User: The target is a CRM domain-containing protein from Eubacteriales.

Target sequence: MTSKQRTELKAQAMKLDSIFQIGKSSLTPQSIEAIRAALKARELIKINVLKNCDDDTNELANLIAERTGAEVVQVIGKKIILYKQNMQKLEKRRLAEKRAEKKKEAAKKRARENKRGTKSEWTRADSLRKKSQAKKNK

Starting minibinder: SPEEREREFAAQFRDLLADFVEGYREVQRERPGNPKAYADQLEMFLIWAAALLREYRAYRAELQ

Structure prediction before any mutation:
């Protein structure tokens, strides 16, 4: 992570609420699984370390980062900010953009085809298309 | 021993709930009336609880 990236993530993290806390339970494989799922869904998360947790907050942050493959953005008092980019989420977004572009291109093609019917026969043909479309909608 | 394993699971479920309650109380103090903050806490609790429950069920299956 670059220094510029870290600064940007810190600014974003200021607006976040803690979504998870670590107290007497400390870290378990099950709590790591929950944190890993949150990173996959959100990429940037804030964790609260409760007063009854005996572990050092900085050491805990490093251990969580190691177990989840995340990076520690910041540790402020009892708050840990973690970041992990989700390449699958990025890929899904790219595919959705491609599908939206395909739909936009298809709509342009349909609009062009409709413009070509400007003569008297166009009016009759247009009437037939409306009648056929009404049957489909039933 | 089986008895020790059962006590450990019971303690883990208890501690998971206690940690969630403290998180819920923090939302009440800092974000009163914000349903998203409560929902985020609940979502994390459910994922964590499901993972622990899965582990317990696997343990029970090994006893049979």
């Amino acid at each position: 992570m670059t220094s510029k990236q870290r600064t940007e993530l810190k600014a974003q993290a200021m607006k976040l609420d803690s979504i998870f806390q670590i107290g007497k339970s400390s870290l378990t494989p099950q709590s790591i699984e929950a944190i890993r799922a949150a990173l996959k869904a959100r990429e940037l998360i804030k964790i609260n370390v409760l007063k009854n947790c005996d572990d050092d907050t900085n050491e805990l942050a490093n251990l969580i980062a190691e177990r989840t493959g995340a990076e520690v953005v910041q540790v402020i008092g009892k708050k840990i900010i973690l970041y992990k980019q989700n390449m699958q989420k990025l890929e899904k977004r790219r595919l959705a953009e491609k599908r939206a572009e395909k739909k936009k291109e298809a709509a342009k093609k349909r609009a062009r085809e409709n413009k070509r019917g400007t003569k008297s026969e166009w009016t009759r043909a247009d009437s037939l298309r409306k009648k056929s479309q009404a049957k489909k909608n039933k | 021993s089986p008895e020790e394993r059962e006590r450990e699971f019971a303690a883990q479920f208890r501690d998971l709930l206690a940690d969630f309650v403290e998180g819920y109380r923090e939302v009440q103090r800092e974000r009163p009336g914000n349903p998203k903050a409560y929902a985020d806490q609940l979502e994390m609790f459910l994922i964590w609880a499901a993972a622990l429950l899965r582990e317990y069920r696997a343990y029970r299956a090994e006893l049979q």

All structures and outcomes here come from a prediction model, and none is measured. What does R31K do to the binder?

Expert: It ranks far worse than the starting design, which remains the reference. Arg31, in the binder's loop, lies against target Asp17 and forms a salt bridge with it. Lysine keeps both interactions, so these contacts do not explain the drop.

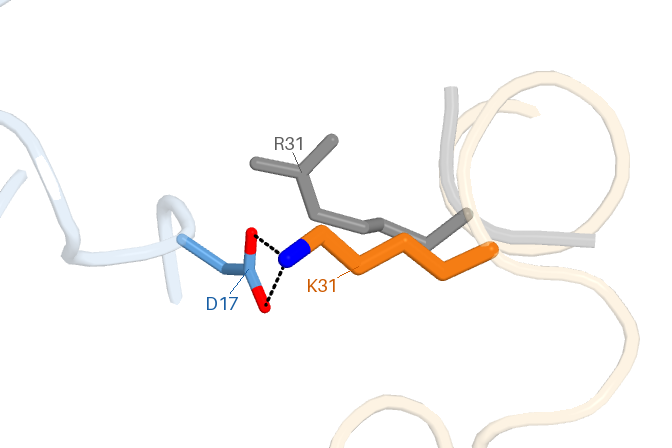
R31K beside target Asp17, with the old side chain in gray, the new one in orange and the target in blue. Each close-up shows one of several predicted models, with close polar atoms joined by dashes; only those that persist from model to model count as bonds in the text.

User: What about M44V, in helix 2?

Expert: Predicted affinity is much lower. Binder Met44 rests on a hydrophobic patch made by target Ile19, Phe20, Ala34 and Ala38. With valine the binder docks differently, and Val44 meets target Thr7, Lys10 and Ala11 instead. A short, branched side chain probably cannot fill the original patch.

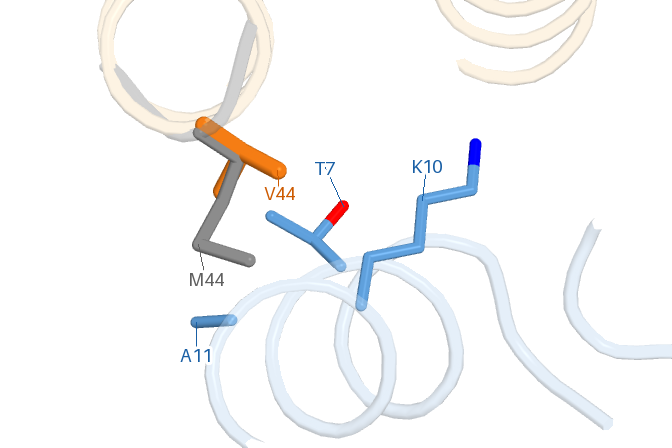
M44V with target Thr7, Lys10 and Ala11, the old binder superimposed on the new pose.

User: How does D19L/E55R fare?

Expert: It is expected to hurt badly. In the reference, Asp19 on binder helix 1 hydrogen-bonds to target Ser25 and the backbone of Gly23, while Glu55 on helix 2 only grazes target Gln30. Leucine's side chain cannot make such bonds, but the candidate has no reliable docking, so the cause is uncertain.

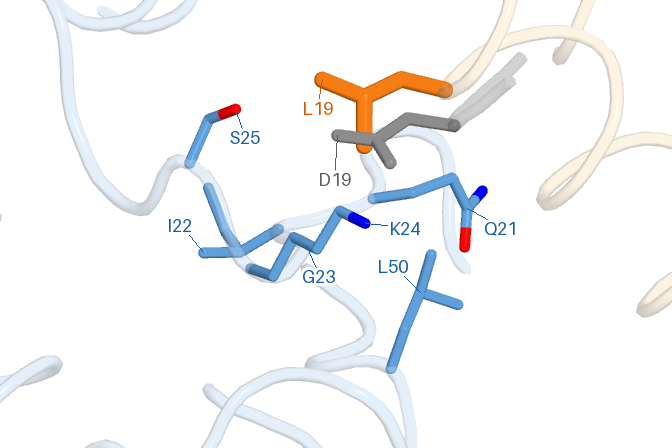
D19L near target Gln21, Gly23, Lys24, Ser25 and Leu50.

User: And E26K/M44L?

Expert: This pair ranks far worse. Glu26, on binder helix 1, hydrogen-bonds to target Asn48 and pairs with target Lys79. A lysine there might be repelled, and leucine might fit the hydrophobic patch less well than methionine. The binder's placement is too uncertain to check either idea.

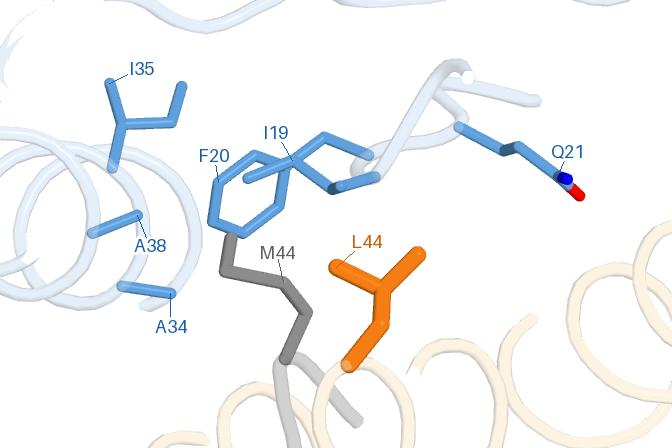
M44L with target Ile19, Phe20, Ala34 and Ala38.

User: What happens with E55L alone?

Expert: It is predicted to diminish binding sharply. Binder Glu55 makes only glancing contact with target Gln30, yet with leucine the model cannot settle on a bound arrangement. So slight a contact does not account for the effect.

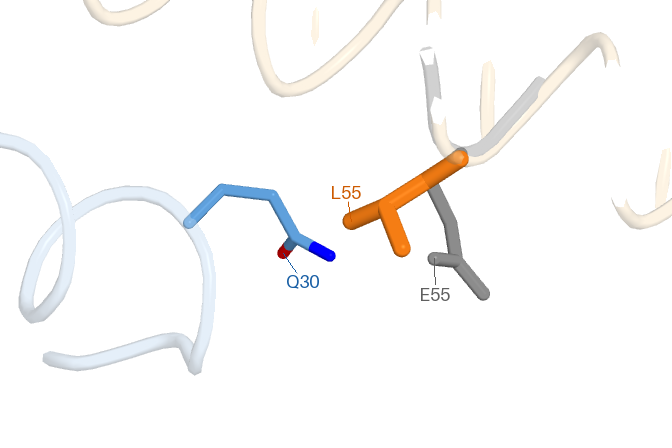
E55L near target Gln30, the variant overlaid on the earlier design's pose.

User: How does Q41A/W48R compare?

Expert: Its predicted affinity is far lower. On binder helix 2, Gln41 hydrogen-bonds to target Gln21 and the Ser18 backbone and leans on Ile19; alanine merely brushes Ile19. Binder Trp48 covers target Phe20, Ser25, Gln30 and Ser31. Arginine keeps Phe20 and Gln30, reaches Ala34 and bonds to the Gln21 backbone. Losing either the amide or the aromatic ring could be responsible.

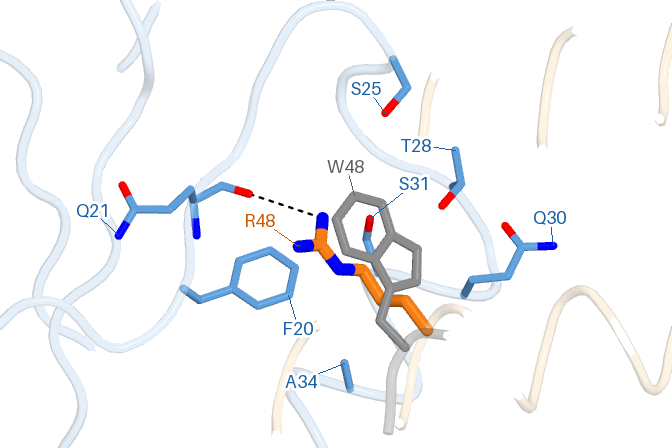
W48R among target Phe20, Gln21, Ser25, Gln30, Ser31 and Ala34.

User: What is the effect of Q41D/M44F?

Expert: The candidate ranks far worse, and no dependable complex emerges. Aspartate shortens and charges the binder side chain that bonds to target Ser18 and Gln21, while phenylalanine puts a rigid ring where flexible Met44 sits. Either could spoil the fit.

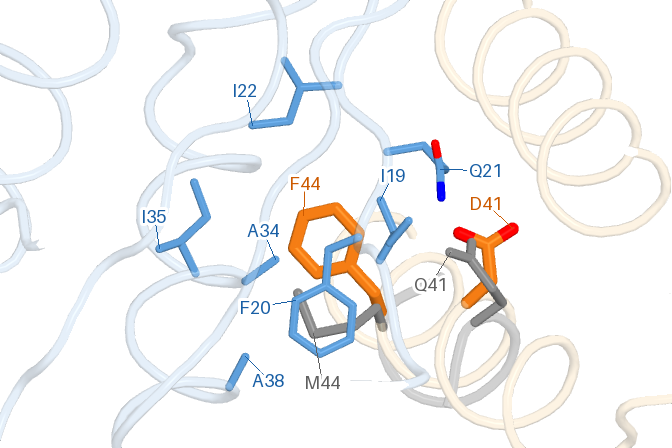
Q41D/M44F with target Ile19, Phe20, Gln21, Ala34 and Ala38.

User: And W48Y?

Expert: This substitution is predicted to boost binding, and the candidate becomes the reference. Binder Tyr48 keeps the tryptophan's contacts with target Phe20, Gln30 and Ser31, gives up Ser25 and adds a hydrogen bond to Thr28. Binder Asp15 also goes from touching target Ser25 to hydrogen-bonding with it. The site seems to suit an aromatic ring with a polar tip, which can both pack and bond.

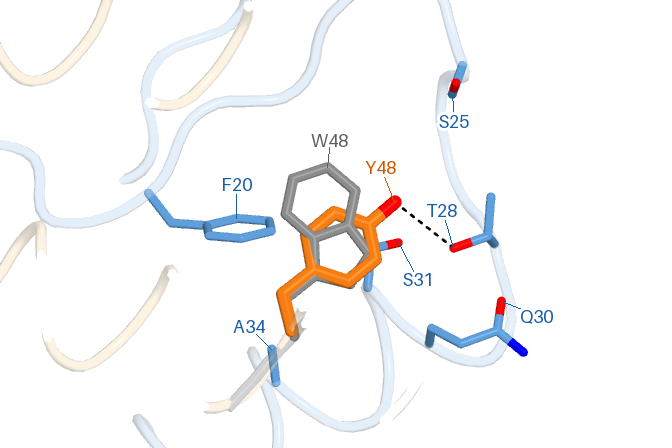
W48Y among target Phe20, Ser25, Thr28, Gln30 and Ser31.

User: With Tyr48 in place, what does E26Q/R54N do?

Expert: It ranks better, and both substitutions carry forward. Binder Gln26 keeps the hydrogen bond to target Asn48 but loses the salt bridge to Lys79. On helix 2, Asn54 gives up the arginine's salt bridge to target Glu33 and finds no lasting partner. These losses do not explain the gain, and neither substitution can be credited alone.

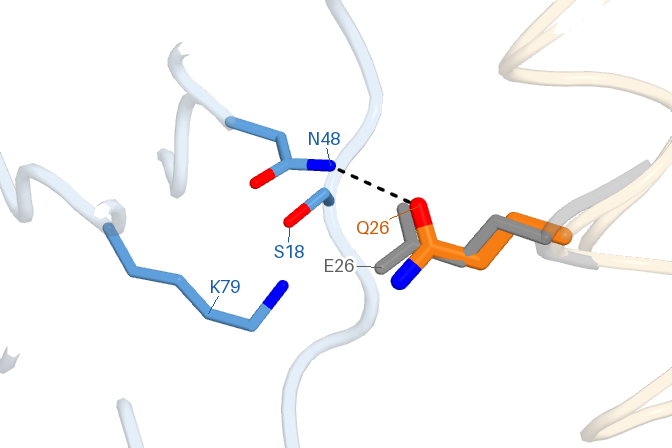
E26Q near target Ser18, Asn48 and Lys79.

User: What about D40N/A51G, both in helix 2?

Expert: Predicted affinity is much lower. Binder Asn40 still lies against target Ile19 and Arg42, but the aspartate's salt bridge to Arg42 becomes a hydrogen bond. Gly51 lacks the methyl group that meets target Gln30, and glycine tends to destabilize helices. Both changes may contribute.

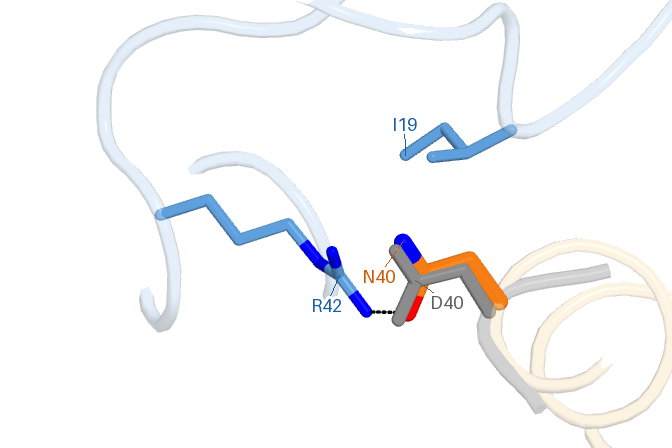
D40N beside target Ile19 and Arg42.

User: And D40E, which keeps the charge?

Expert: It is expected to hurt a great deal. Binder Glu40 retains the salt bridge to target Arg42 and the contact with Ile19, but no longer nestles against Arg42. Binder Asp15 also loses its bond to target Ser25. Charge alone appears insufficient, and aspartate's shorter reach may matter too.

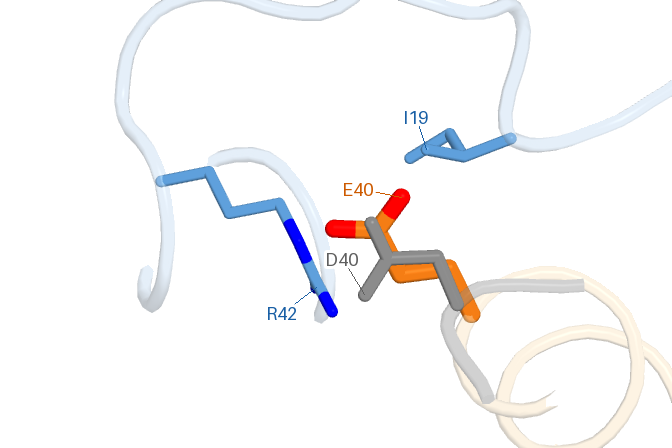
D40E beside target Ile19 and Arg42.

User: How does D15I/Q41Y do?

Expert: It ranks far worse. Ile15, on binder helix 1, touches target Ser25 without the aspartate's hydrogen bond. Binder Tyr41 rests on target Gln21, losing the glutamine's bonds to Ser18 and Gln21 and its contact with Ile19. Binder Asp19 rearranges its contacts as well. Bulk seems a poor replacement for hydrogen bonds here, though the two effects cannot be separated.

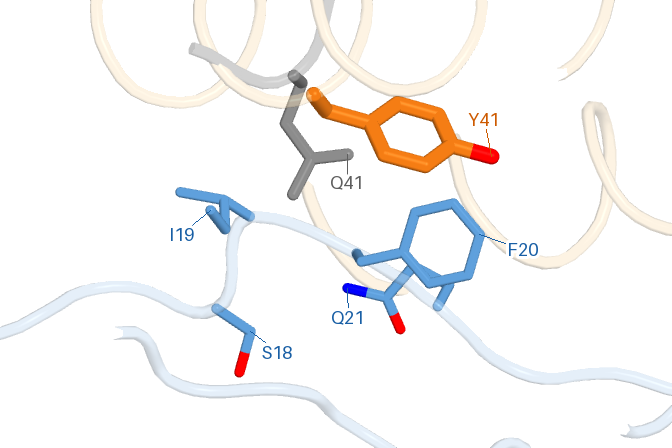
Q41Y with target Ser18, Ile19, Phe20 and Gln21.

User: What comes of Y38F/N54R?

Expert: Predicted affinity is higher, making this the new reference. Restoring binder Arg54 recovers the salt bridge to target Glu33, while position 38 on helix 2 has no persistent target contact with either ring. Elsewhere, binder Val27 now meets target Asp17 and Ser18, and binder Glu30 pairs with target Lys79, although bonds to target Ser25 and Gly23 are lost. The restored bridge plausibly helps, but Phe38 could also act indirectly.

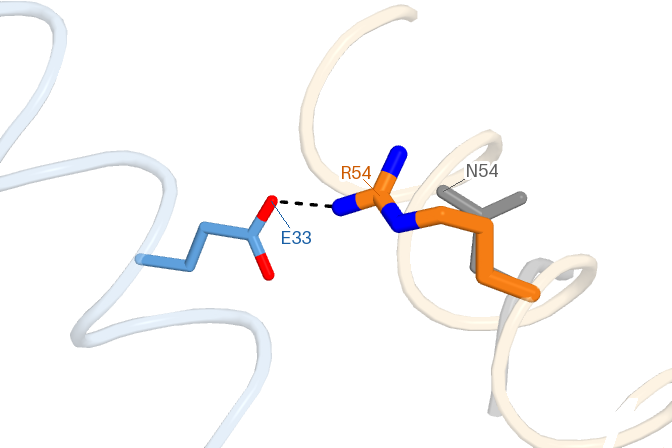
N54R facing target Glu33.

User: What does R31K/Q41K do on that background?

Expert: It is predicted to diminish binding greatly. In this reference, binder Arg31 pairs with target Asp17 and also bonds to the backbone of Met14 and Leu16. Lysine keeps Asp17 but bonds to the Lys15 backbone instead. Binder Lys41 still reaches target Ser18, Ile19 and Gln21, though its Ser18 bond is no longer to the backbone. Since R31K also ranks far worse alone, arginine's broad guanidinium group probably matters beyond its charge.

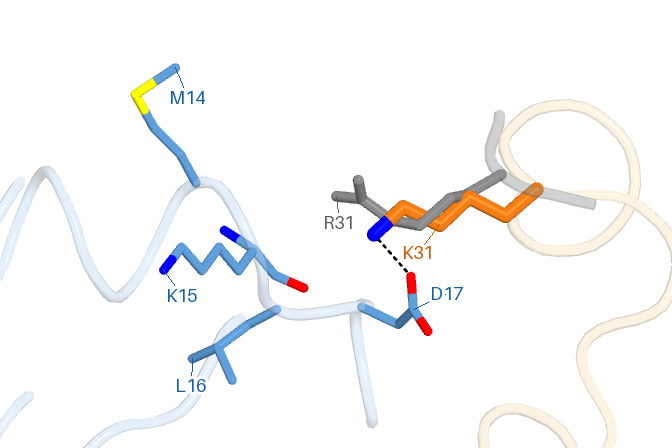
R31K with target Met14, Lys15, Leu16 and Asp17.

User: And N34I/I47V?

Expert: That candidate ranks worse. Asn34 in the binder's loop hydrogen-bonds to target Asp17, which isoleucine hardly reaches. On helix 2, Ile47 spans target Ala34 and Ala37, whereas the smaller valine meets only Ala34. Either loss could explain the decline.

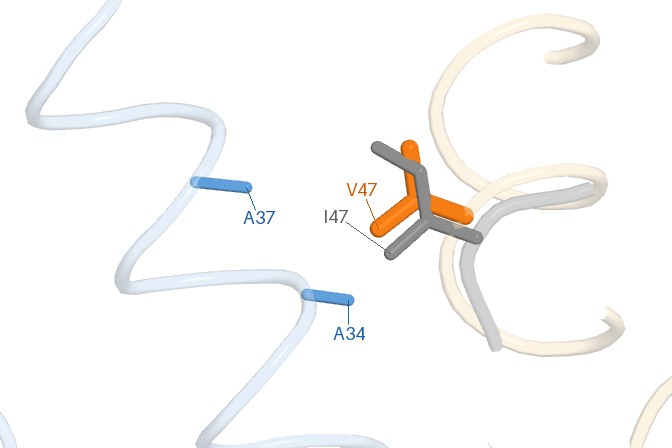
I47V opposite target Ala34 and Ala37.

User: How about M44Y/A51K?

Expert: It is expected to hurt. Binder Tyr44 keeps target Ile19, Phe20 and Ala38, loses Ala34, and reaches Ala37 and Arg42, hydrogen-bonding to the latter. Binder Lys51 keeps target Gln30 and adds Pro29 and a salt bridge to Glu33. The added contacts do not explain the result; tyrosine may simply fit the patch less well than methionine.

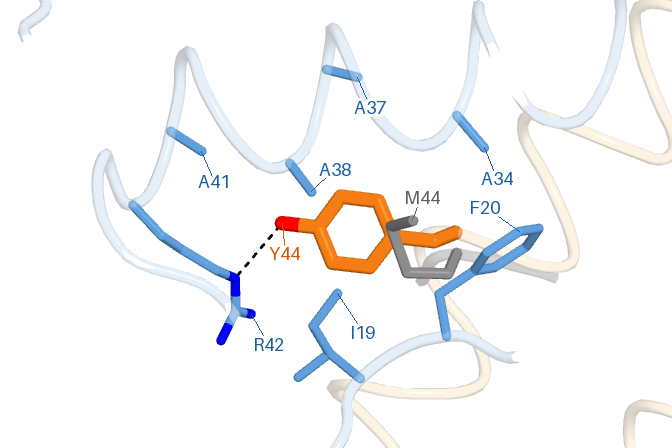
M44Y among target Ile19, Phe20, Ala34, Ala37, Ala38 and Arg42.

User: What does D15Q/G23M do in helix 1?

Expert: Predicted affinity is far lower. Binder Gln15 touches target Lys24, where aspartate only skims Ser25. Binder Gly23 sits just at the edge of target Gln21 and Leu50, and methionine there presses on Gln21. Binder Asp19 and Gln41 both lose their hydrogen bonds to that glutamine, which suggests crowding, although G23M is not isolated.

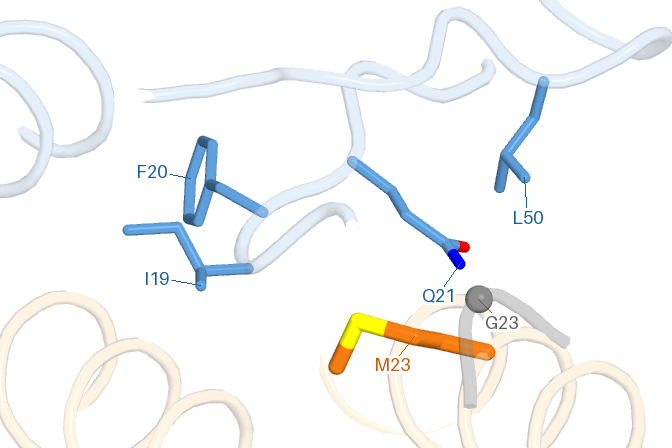
G23M near target Ile19, Phe20, Gln21 and Leu50.

User: And Q26E/Y48R?

Expert: It ranks far worse. Binder Glu26 keeps the bond to target Asn48 without regaining the bridge to Lys79. Binder Arg48 lies against target Phe20, Gln30 and Ala34 and bonds to Ser31 and the Gln21 backbone, but the Thr28 bond is gone. Both Arg48 candidates fare poorly, consistent with a preference for a ring, though each carries a second substitution.

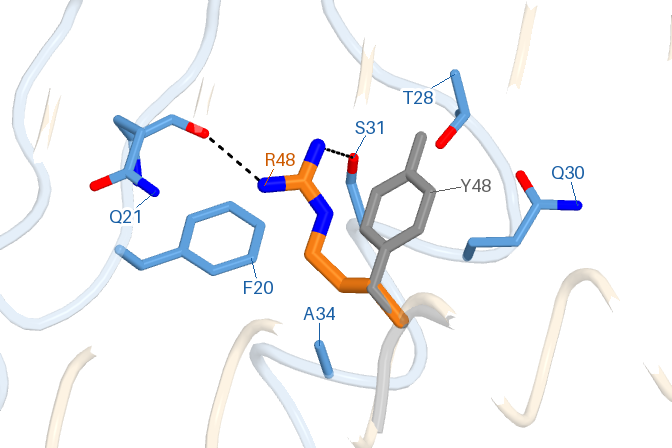
Y48R among target Phe20, Gln21, Thr28, Gln30, Ser31 and Ala34.

User: Which design ranks best overall?

Expert: The one carrying E26Q/Y38F/W48Y, with Arg54 as it is at the start. It ranks far better than the starting design, and its interface is predicted with confidence.

Its sequence: SPEEREREFAAQFRDLLADFVEGYRQVQRERPGNPKAFADQLEMFLIYAAALLREYRAYRAELQ

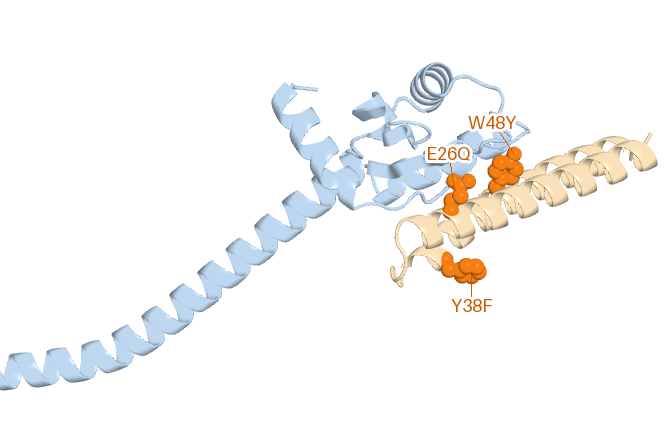
The whole final complex, with the target in pale blue, the binder in pale orange and the E26Q/Y38F/W48Y side chains as orange spheres.

User: What does this target want from a binder?

Expert: The predictions favor a largely hydrophobic center on binder helix 2: flexible Met44 on target Ile19, Phe20, Ala34 and Ala38, Ile47 across target Ala34 and Ala37, and Tyr48 against target Phe20 with its hydroxyl at Thr28.

Around it, they favor polar side chains of particular shapes. Single substitutions support binder Arg31 at target Asp17 and binder Asp40 at target Arg42. With less certainty, paired substitutions point to binder Gln41 at target Ser18 and Gln21, binder Gln26 at target Asn48, and binder Arg54 at target Glu33.

The predictions argue against assuming that equal charges are interchangeable at binder positions 31 and 40, against shrinking Met44, and against leucine at 55. More tentatively, they disfavor rings at 44, arginine at 48 and bulk at 23, where the hydrogen bonds to target Gln21 seem to need room.